Biochemist: What is the target, and where is the site?

Structural biologist: It is a putative Se/S carrier protein-like domain-containing protein from Romboutsia, possibly just one domain of it. The site spans a helix, several strands and nearby loops. Every structure and outcome here comes from computational prediction, not measurement.

Biochemist: The target sequence is: MNEMYIVSFNSTHHAIRLDKLLGEASVRATTLPTPREITASCGISIRFLYEDIEKVKAILAENNIEYKGIYKIIRLENGTKEVENIG

The starting antibody Fv, numbered sequentially along each chain, is: VH: EVQLVESGGGLVKPGGSLRLSCAASGFDFDDYYMHWVRQTPEKRLEWVATIKPVGSDVYFPDSVKGRFTISRDNAKNSLYLQMNSLRAEDTAVYYCARTNLNLDGQYVNVIVVWGQGTTVTVSS VL: DIVMTQTPLSLSVTPGQPASISCKSSQRIDIFGEYHFLNWYLQKPGQSPQLLIYYASNRASGVPDRFSGSGSGTDFTLKISRVEAEDVGVYYCMQNLEYPYTFGGGTKVEIK

In silico complex, binder last:
Amino acid sequence: MNEMYIVSFNSTHHAIRLDKLLGEASVRATTLPTPREITASCGISIRFLYEDIEKVKAILAENNIEYKGIYKIIRLENGTKEVENIG
Amino acid sequence: EVQLVESGGGLVKPGGSLRLSCAASGFDFDDYYMHWVRQTPEKRLEWVATIKPVGSDVYFPDSVKGRFTISRDNAKNSLYLQMNSLRAEDTAVYYCARTNLNLDGQYVNVIVVWGQGTTVTVSS
Amino acid sequence: DIVMTQTPLSLSVTPGQPASISCKSSQRIDIFGEYHFLNWYLQKPGQSPQLLIYYASNRASGVPDRFSGSGSGTDFTLKISRVEAEDVGVYYCMQNLEYPYTFGGGTKVEIK
Repeated sequence: MNEMYIVSFNSTHHAIRLDKLLGEASVRATTLPTPREITASCGISIRFLYEDIEKVKAILAENNIEYKGIYKIIRLENGTKEVENIG
Repeated sequence: EVQLVESGGGLVKPGGSLRLSCAASGFDFDDYYMHWVRQTPEKRLEWVATIKPVGSDVYFPDSVKGRFTISRDNAKNSLYLQMNSLRAEDTAVYYCARTNLNLDGQYVNVIVVWGQGTTVTVSS
Repeated sequence: DIVMTQTPLSLSVTPGQPASISCKSSQRIDIFGEYHFLNWYLQKPGQSPQLLIYYASNRASGVPDRFSGSGSGTDFTLKISRVEAEDVGVYYCMQNLEYPYTFGGGTKVEIK
């Protein structure tokens, strides 16, 4: 099963803040445009490894970072995508 | 006007060291990913190093890992590349480069701004 | 490491004729088929590289519409519909999905 985990943002400012804090904590992260399955509008997302989810959640909470949601995205064998809001 | 100006290139013997500098202007330097990319005499482009806005978050290819160090001084809007244990294959033009965060209203993570380059020659 | 293979190594083109450059990656460079992390650069003689196309098919600001990018997954193409004298230089593809970022070997375009 092919899956990824992202934190999505409506604001470039908050996305840059999280990326910086993840770097300070040595958490691997990749910035990408928010998948259209989550929003039709322009947005920014940060992809992280599932093993780091608790660190990501802690950093978001401790720094009061505004975000849209945390999502699990699964690509099914038929090519469709499933999106689950997980925080 | 966004500008990146490299300096510090020169001729050095194998095993030697050299420090490159890049002076940045026209943007909020401490918000951006910065890179070094080199171009060999054969005109191949090779990514050499990336540093995120936090100076401890750095990346290198295996070919230079352990020999090169990238750093930044956000107060001086400056990027540095310390090159140690230089080899003939490190001979290249070294470009300072910046990622743009927004192109045509879309967030991207793409190298767009390049300096003019500084030449490093490693030979006996 | 993701290997980027460009073909041809060089093109000699009559002005006004089309040109096509292929770039193939050793593995997929997309996020779920949507974002193809493939960029095209042109280095004109005596100049630094300049961005032409980002994310496979988006023209950078100021790039003429005779340049177009296409492709997906591992197979990408840059097309110039009518080559002009100012298009002379070396074209590079580059992937930025994952470190190490890697470039194709370059395609030299000349006017004959």

The first trial is heavy-chain Y107V, in CDR-H3. What does the tyrosine touch?

Structural biologist: The starting design has no reliable pose, so its contacts can't be assigned. With the smaller valine, predicted affinity falls, and the pose stays uncertain.

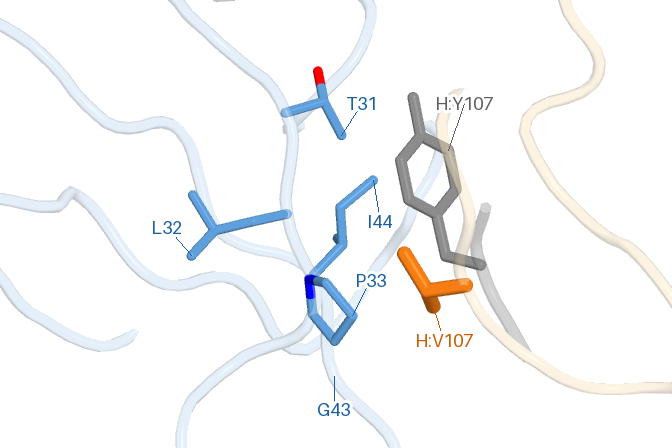
Heavy-chain Y107V near target T31, P33 and I44, with the old side chain gray, the new one orange and target residues blue. Throughout, dashed lines are the polar contacts of just the one model drawn; the text goes by what most predictions agree on, which may be fewer bonds.

Biochemist: What if heavy-chain Y107V comes with light-chain F32W, a larger ring in CDR-L1?

Structural biologist: The modelled interface deteriorates. Neither residue can be placed reliably, and since the valine loses ground alone, the tryptophan can't be singled out.

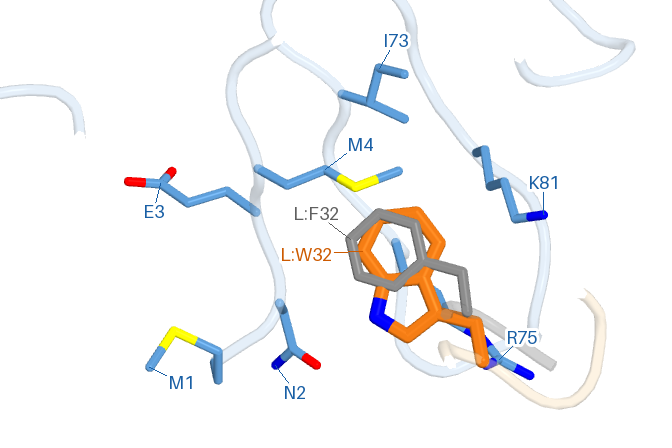
Light-chain F32W near target M4, I73 and R75.

Biochemist: And heavy-chain Q106F, in CDR-H3?

Structural biologist: Predicted affinity holds level. Trading a polar amide for an aromatic ring leaves the docking unresolved.

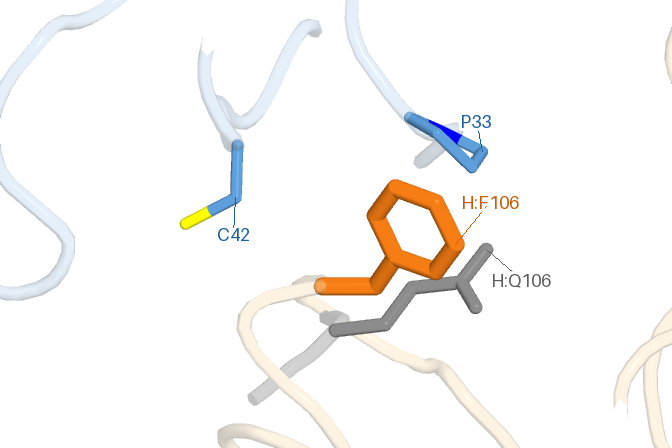
Heavy-chain Q106F beside target P33 and C42.

Biochemist: How about heavy-chain L101I, in the same loop?

Structural biologist: The modelled interface is essentially unchanged. This swap only moves a hydrophobic branch, and no clear pose emerges.

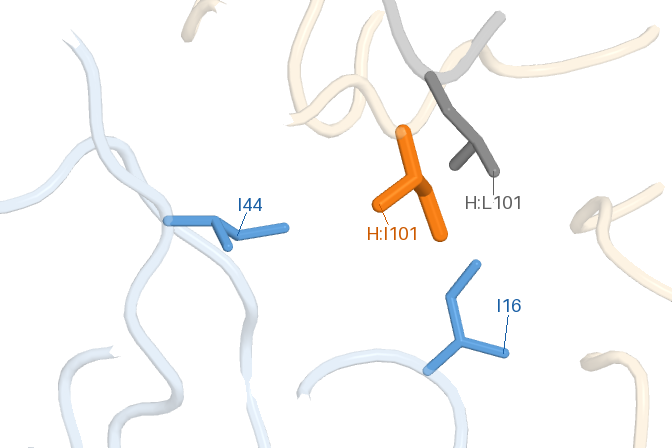
Heavy-chain L101I with target I16 and I44.

Biochemist: What comes of pairing heavy-chain Q106N with light-chain F32M?

Structural biologist: A shorter amide and a flexible methionine together leave predicted affinity about where it is. The antibody's placement remains doubtful.

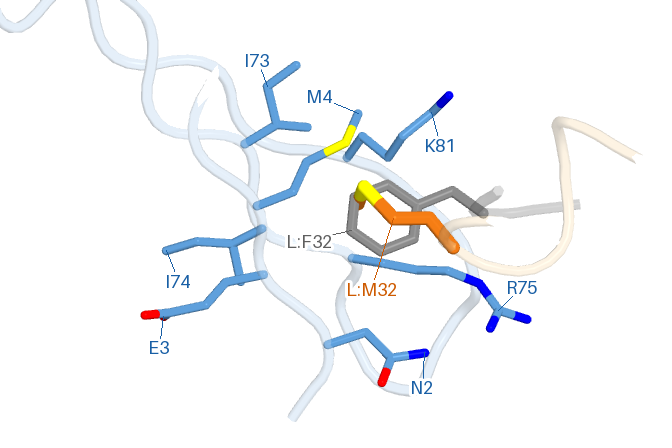
Light-chain F32M near target M4, I73 and R75.

Biochemist: Does heavy-chain Y107H, a smaller ring, change anything?

Structural biologist: The modelled interface holds steady. The histidine finds no consistent partner on the target.

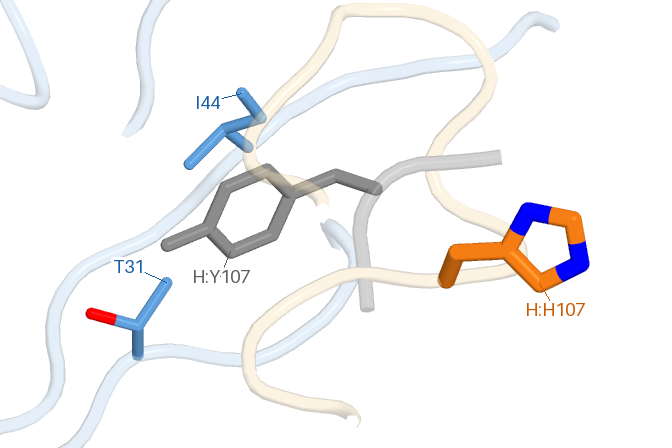
Heavy-chain Y107H with target T31 and I44.

Biochemist: Light-chain Y35Q replaces a CDR-L1 ring with an amide. What happens?

Structural biologist: Predicted affinity falls. The ring may be useful, but there is no trustworthy pose to show why.

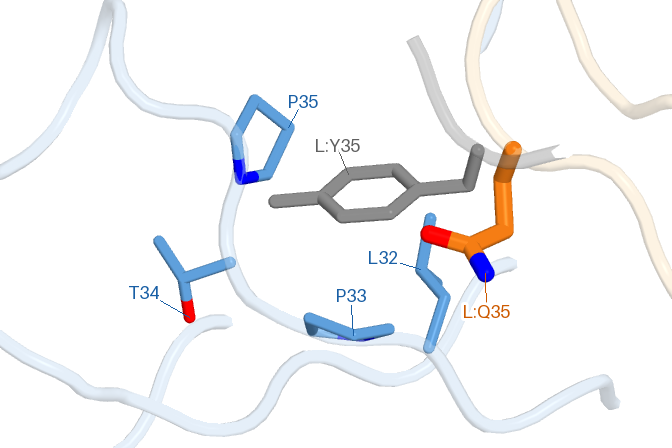
Light-chain Y35Q beside target L32, P33, T34 and P35.

Biochemist: And heavy-chain Y107S?

Structural biologist: The modelled interface deteriorates, again without a settled pose. Histidine is tolerated while valine and serine are not, which suggests a preference for a ring here. The starting design remains the running best.

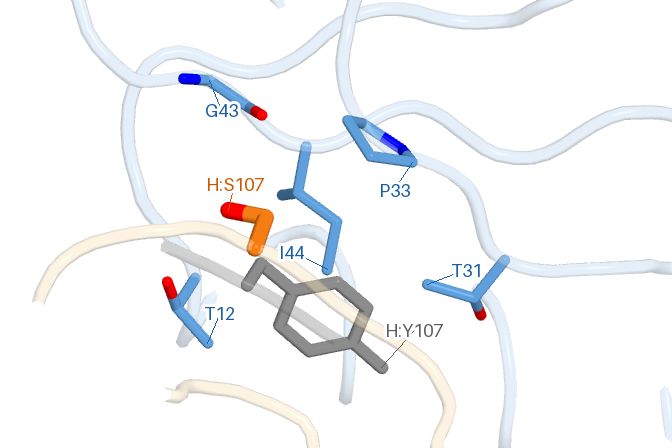
Heavy-chain Y107S near target T31, P33 and I44.

Biochemist: What about heavy-chain P53L, in CDR-H2?

Structural biologist: The proline's contacts are likewise unknown. With leucine, predicted affinity rises sharply, and this becomes the running best. The antibody now has a defined pose, with the leucine against I16, D19 and K20 on the target helix. It probably covers the isoleucine and the carbon portions of the two charged side chains. Removing proline may also let the loop adjust.

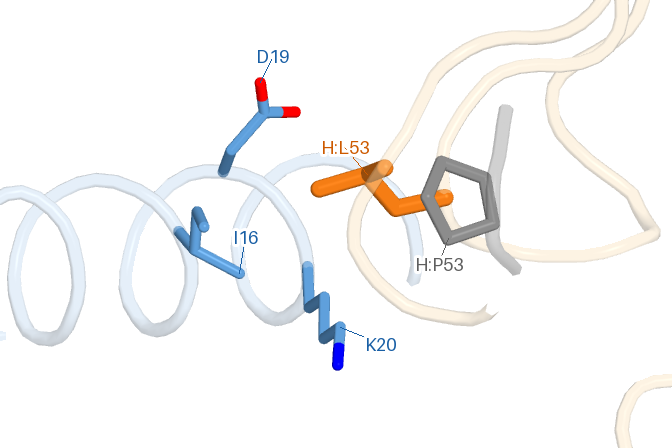
Heavy-chain P53L with target I16, D19 and K20.

Biochemist: On that background, what does heavy-chain L101F do?

Structural biologist: The leucine only grazes target T12 and T31. After the swap, predicted affinity hardly moves. Phenylalanine rests against target T31, but heavy-chain L103 loses target C42, so gain and loss may cancel.

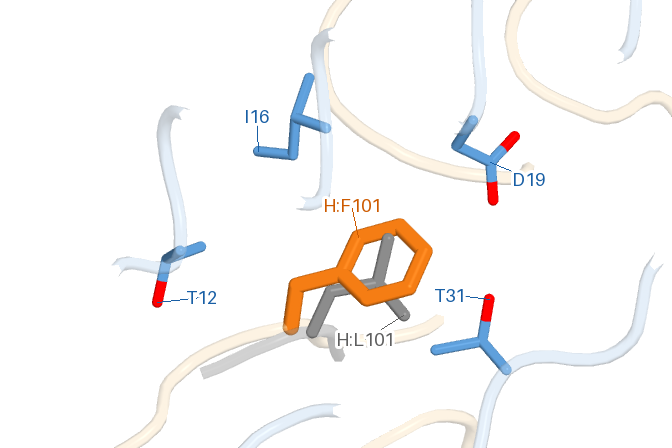
Heavy-chain L101F among target T12, I16, D19 and T31.

Biochemist: What about heavy-chain D57H, in CDR-H2?

Structural biologist: The aspartate sits close to target D19, another negative charge. With histidine, the modelled interface deteriorates greatly. The new ring meets target G23 and E24 and hydrogen-bonds to the E24 backbone, but the pose shifts. Heavy-chain L101 and Y107 gain hydrophobic contacts, while heavy-chain D31 loses target I16 and its salt bridge to K20, and heavy-chain Y33 stops resting on target D19. Relieving an apparent repulsion seems to cost a more valuable fit along the helix.

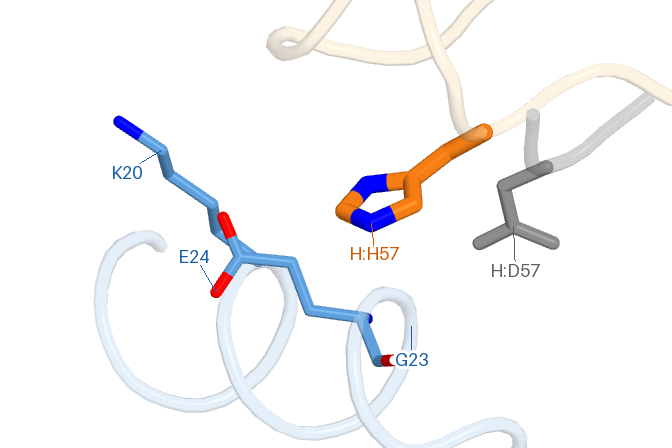
Heavy-chain D57H beside target K20, G23 and E24.

Biochemist: How does heavy-chain L103V fare, in CDR-H3?

Structural biologist: The leucine lies against target C42 and I44 and makes a backbone hydrogen bond to T12. Shortening it leaves predicted affinity much the same, so leucine stays. Valine merely brushes target T12, and the contacts don't explain why this costs so little.

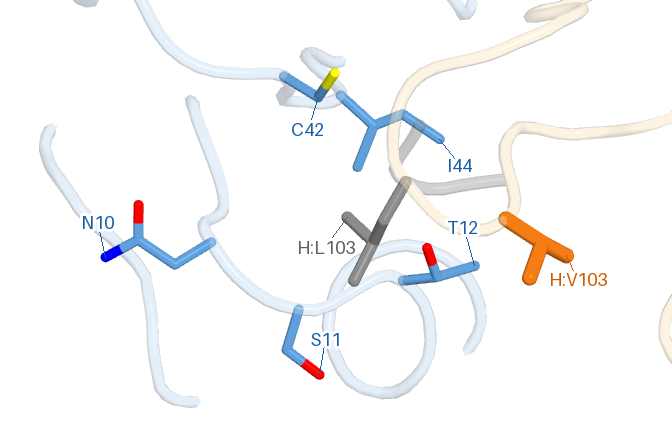
Heavy-chain L103V near target T12, C42 and I44.

Biochemist: The next trial combines heavy-chain D30E, in CDR-H1, with light-chain F37M, in CDR-L1. What follows?

Structural biologist: The aspartate just reaches target K20, and the phenylalanine has no consistent contact. The modelled interface improves, and both swaps enter the running best. Glutamate still only skims target K20, whereas methionine settles against target L32. Light-chain I31 moves from target M4 to L32, light-chain F32 gains target I74, and heavy-chain N102 gains target T12, though heavy-chain V108 loses target I44. A closer hydrophobic fit around target L32 is plausible, but neither swap is tested alone.

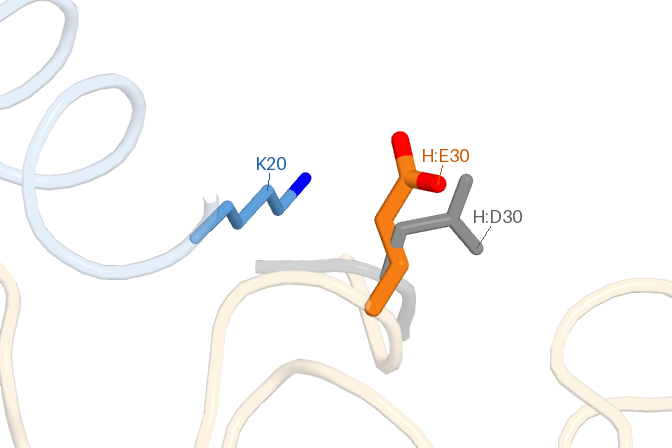
Heavy-chain D30E with target K20.

Biochemist: What about heavy-chain L53Y together with heavy-chain N109D, in CDR-H3?

Structural biologist: The leucine contacts target D19 and K20, and the asparagine hydrogen-bonds to the backbone of target T31. Predicted affinity falls steeply. Tyrosine keeps both contacts and adds a hydrogen bond to target D19, but the aspartate loses the backbone bond. Heavy-chain Y33 and V54 also lose packing against the helix. The ring may crowd its neighbours, and aspartate lacks asparagine's hydrogen-bond donor, so either could be responsible.

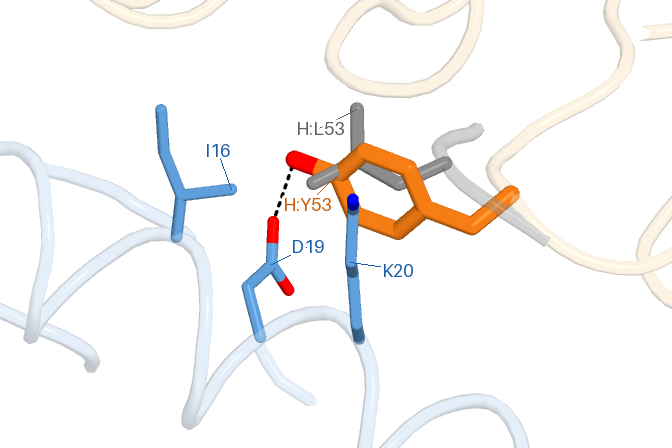
Heavy-chain L53Y beside target I16, D19 and K20.

Biochemist: And heavy-chain L53D alone?

Structural biologist: It replaces the same leucine lying across target D19 and K20, and the modelled interface deteriorates. The aspartate forms a salt bridge with target K20, heavy-chain K52 forms one with target D19, and heavy-chain Y33 gains helix contacts. However, heavy-chain D31 loses target I16 and its own bridge to K20, and heavy-chain V54 loses that lysine too. The new charge seems to compete for a partner already in use while giving up hydrophobic cover.

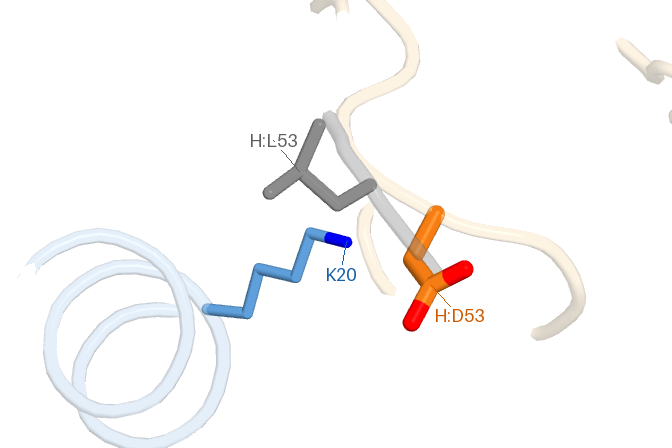
Heavy-chain L53D with target K20, the old binder laid onto the new pose.

Biochemist: What happens with heavy-chain V108T and N109I together?

Structural biologist: The valine lies along target T31, L32 and P33, next to the asparagine's bond to the T31 backbone. There is a large fall in predicted affinity. Threonine makes no lasting contact, and isoleucine touches target T31 without the hydrogen bond. Heavy-chain L101, N102 and L103 lose interactions with target T31 or T12, despite gains for heavy-chain K52 and Y107. Reversing the hydrophobic and polar pattern probably unsettles CDR-H3, though the swaps can't be separated.

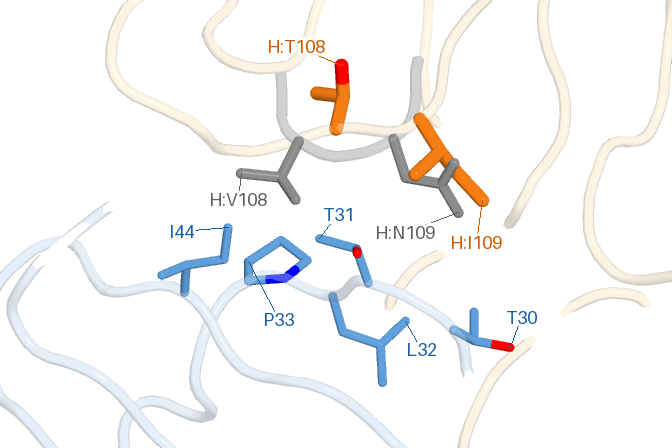
Heavy-chain V108T and N109I near target T31, L32, P33 and I44.

Biochemist: And heavy-chain K52R, in CDR-H2, with heavy-chain Q106V?

Structural biologist: The lysine hydrogen-bonds to the backbone of target A29, and the glutamine lightly touches target C42. The modelled interface deteriorates markedly. Arginine keeps that bond and adds a salt bridge to target D19, while valine sits against target C42. Farther away, heavy-chain L103 and light-chain F32 lose their backbone bonds to target T12 and R75 respectively, although the phenylalanine gains one to target K81. Light-chain R28 also approaches the similarly charged target R75. These distant changes may outweigh the local gains, but neither swap is isolated.

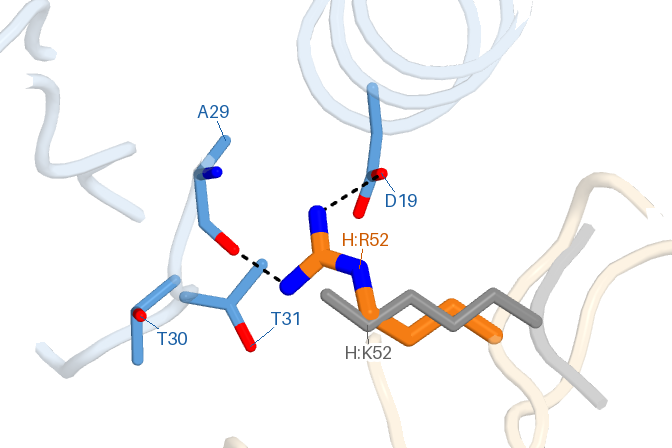
Heavy-chain K52R among target D19, A29, T30 and T31.

Biochemist: What does light-chain F32M do by itself on the running best?

Structural biologist: The phenylalanine contacts target N2, E3, M4, I73, I74, R75 and K81, with a backbone hydrogen bond to R75. Predicted affinity rises, and the swap is kept. Methionine retains all of this except target K81, while heavy-chain N102 loses target T12. No new contact explains the gain, though a flexible chain may fit these strands more comfortably. Its earlier neutral result could reflect the unsettled pose or the accompanying heavy-chain Q106N.

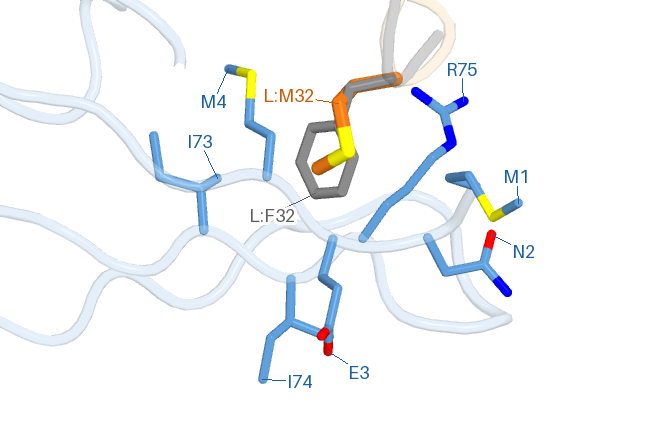
Light-chain F32M with target N2, E3, M4, I73, I74 and R75.

Biochemist: Which design is best overall?

Structural biologist: The one carrying heavy-chain D30E and P53L with light-chain F32M and F37M. Its modelled interface is confidently placed and greatly improved over the start. Its sequence is: VH: EVQLVESGGGLVKPGGSLRLSCAASGFDFEDYYMHWVRQTPEKRLEWVATIKLVGSDVYFPDSVKGRFTISRDNAKNSLYLQMNSLRAEDTAVYYCARTNLNLDGQYVNVIVVWGQGTTVTVSS VL: DIVMTQTPLSLSVTPGQPASISCKSSQRIDIMGEYHMLNWYLQKPGQSPQLLIYYASNRASGVPDRFSGSGSGTDFTLKISRVEAEDVGVYYCMQNLEYPYTFGGGTKVEIK

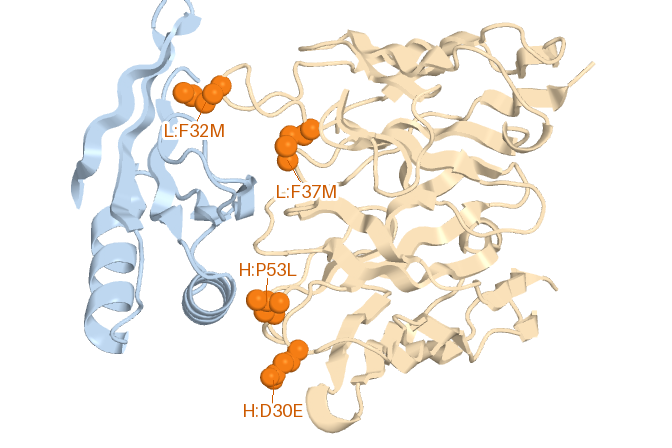
The whole final complex, with the target pale blue, the binder pale orange and side chains that differ from the start as orange spheres.

Biochemist: So what does this target want from a binder?

Structural biologist: On the helix, the predictions favor a medium-sized hydrophobic side chain, heavy-chain L53, across target I16, D19 and K20. Around it, heavy-chain D31 pairs with target K20, heavy-chain Y33 hydrogen-bonds to target D19 and T31, and heavy-chain V54 covers target K20, G23 and E24.

Along target T31 to P33, they favor hydrophobic cover from heavy-chain V108 and light-chain I31, Y35 and M37, with heavy-chain N109 and light-chain Y35 bonding to the target backbone. Near target M4 and I73 to R75, they favor methionine at light-chain position 32. Heavy-chain positions 101 and 103 tolerate the hydrophobic alternatives tried.

They argue against proline or aspartate at heavy-chain position 53, and against removing the ring at heavy-chain 107 or light-chain 35, at least in the starting design. Heavy-chain D57 appears worth keeping despite its acidic neighbour. They also caution against adding a salt bridge or hydrogen bond at the expense of established helix contacts and backbone bonds.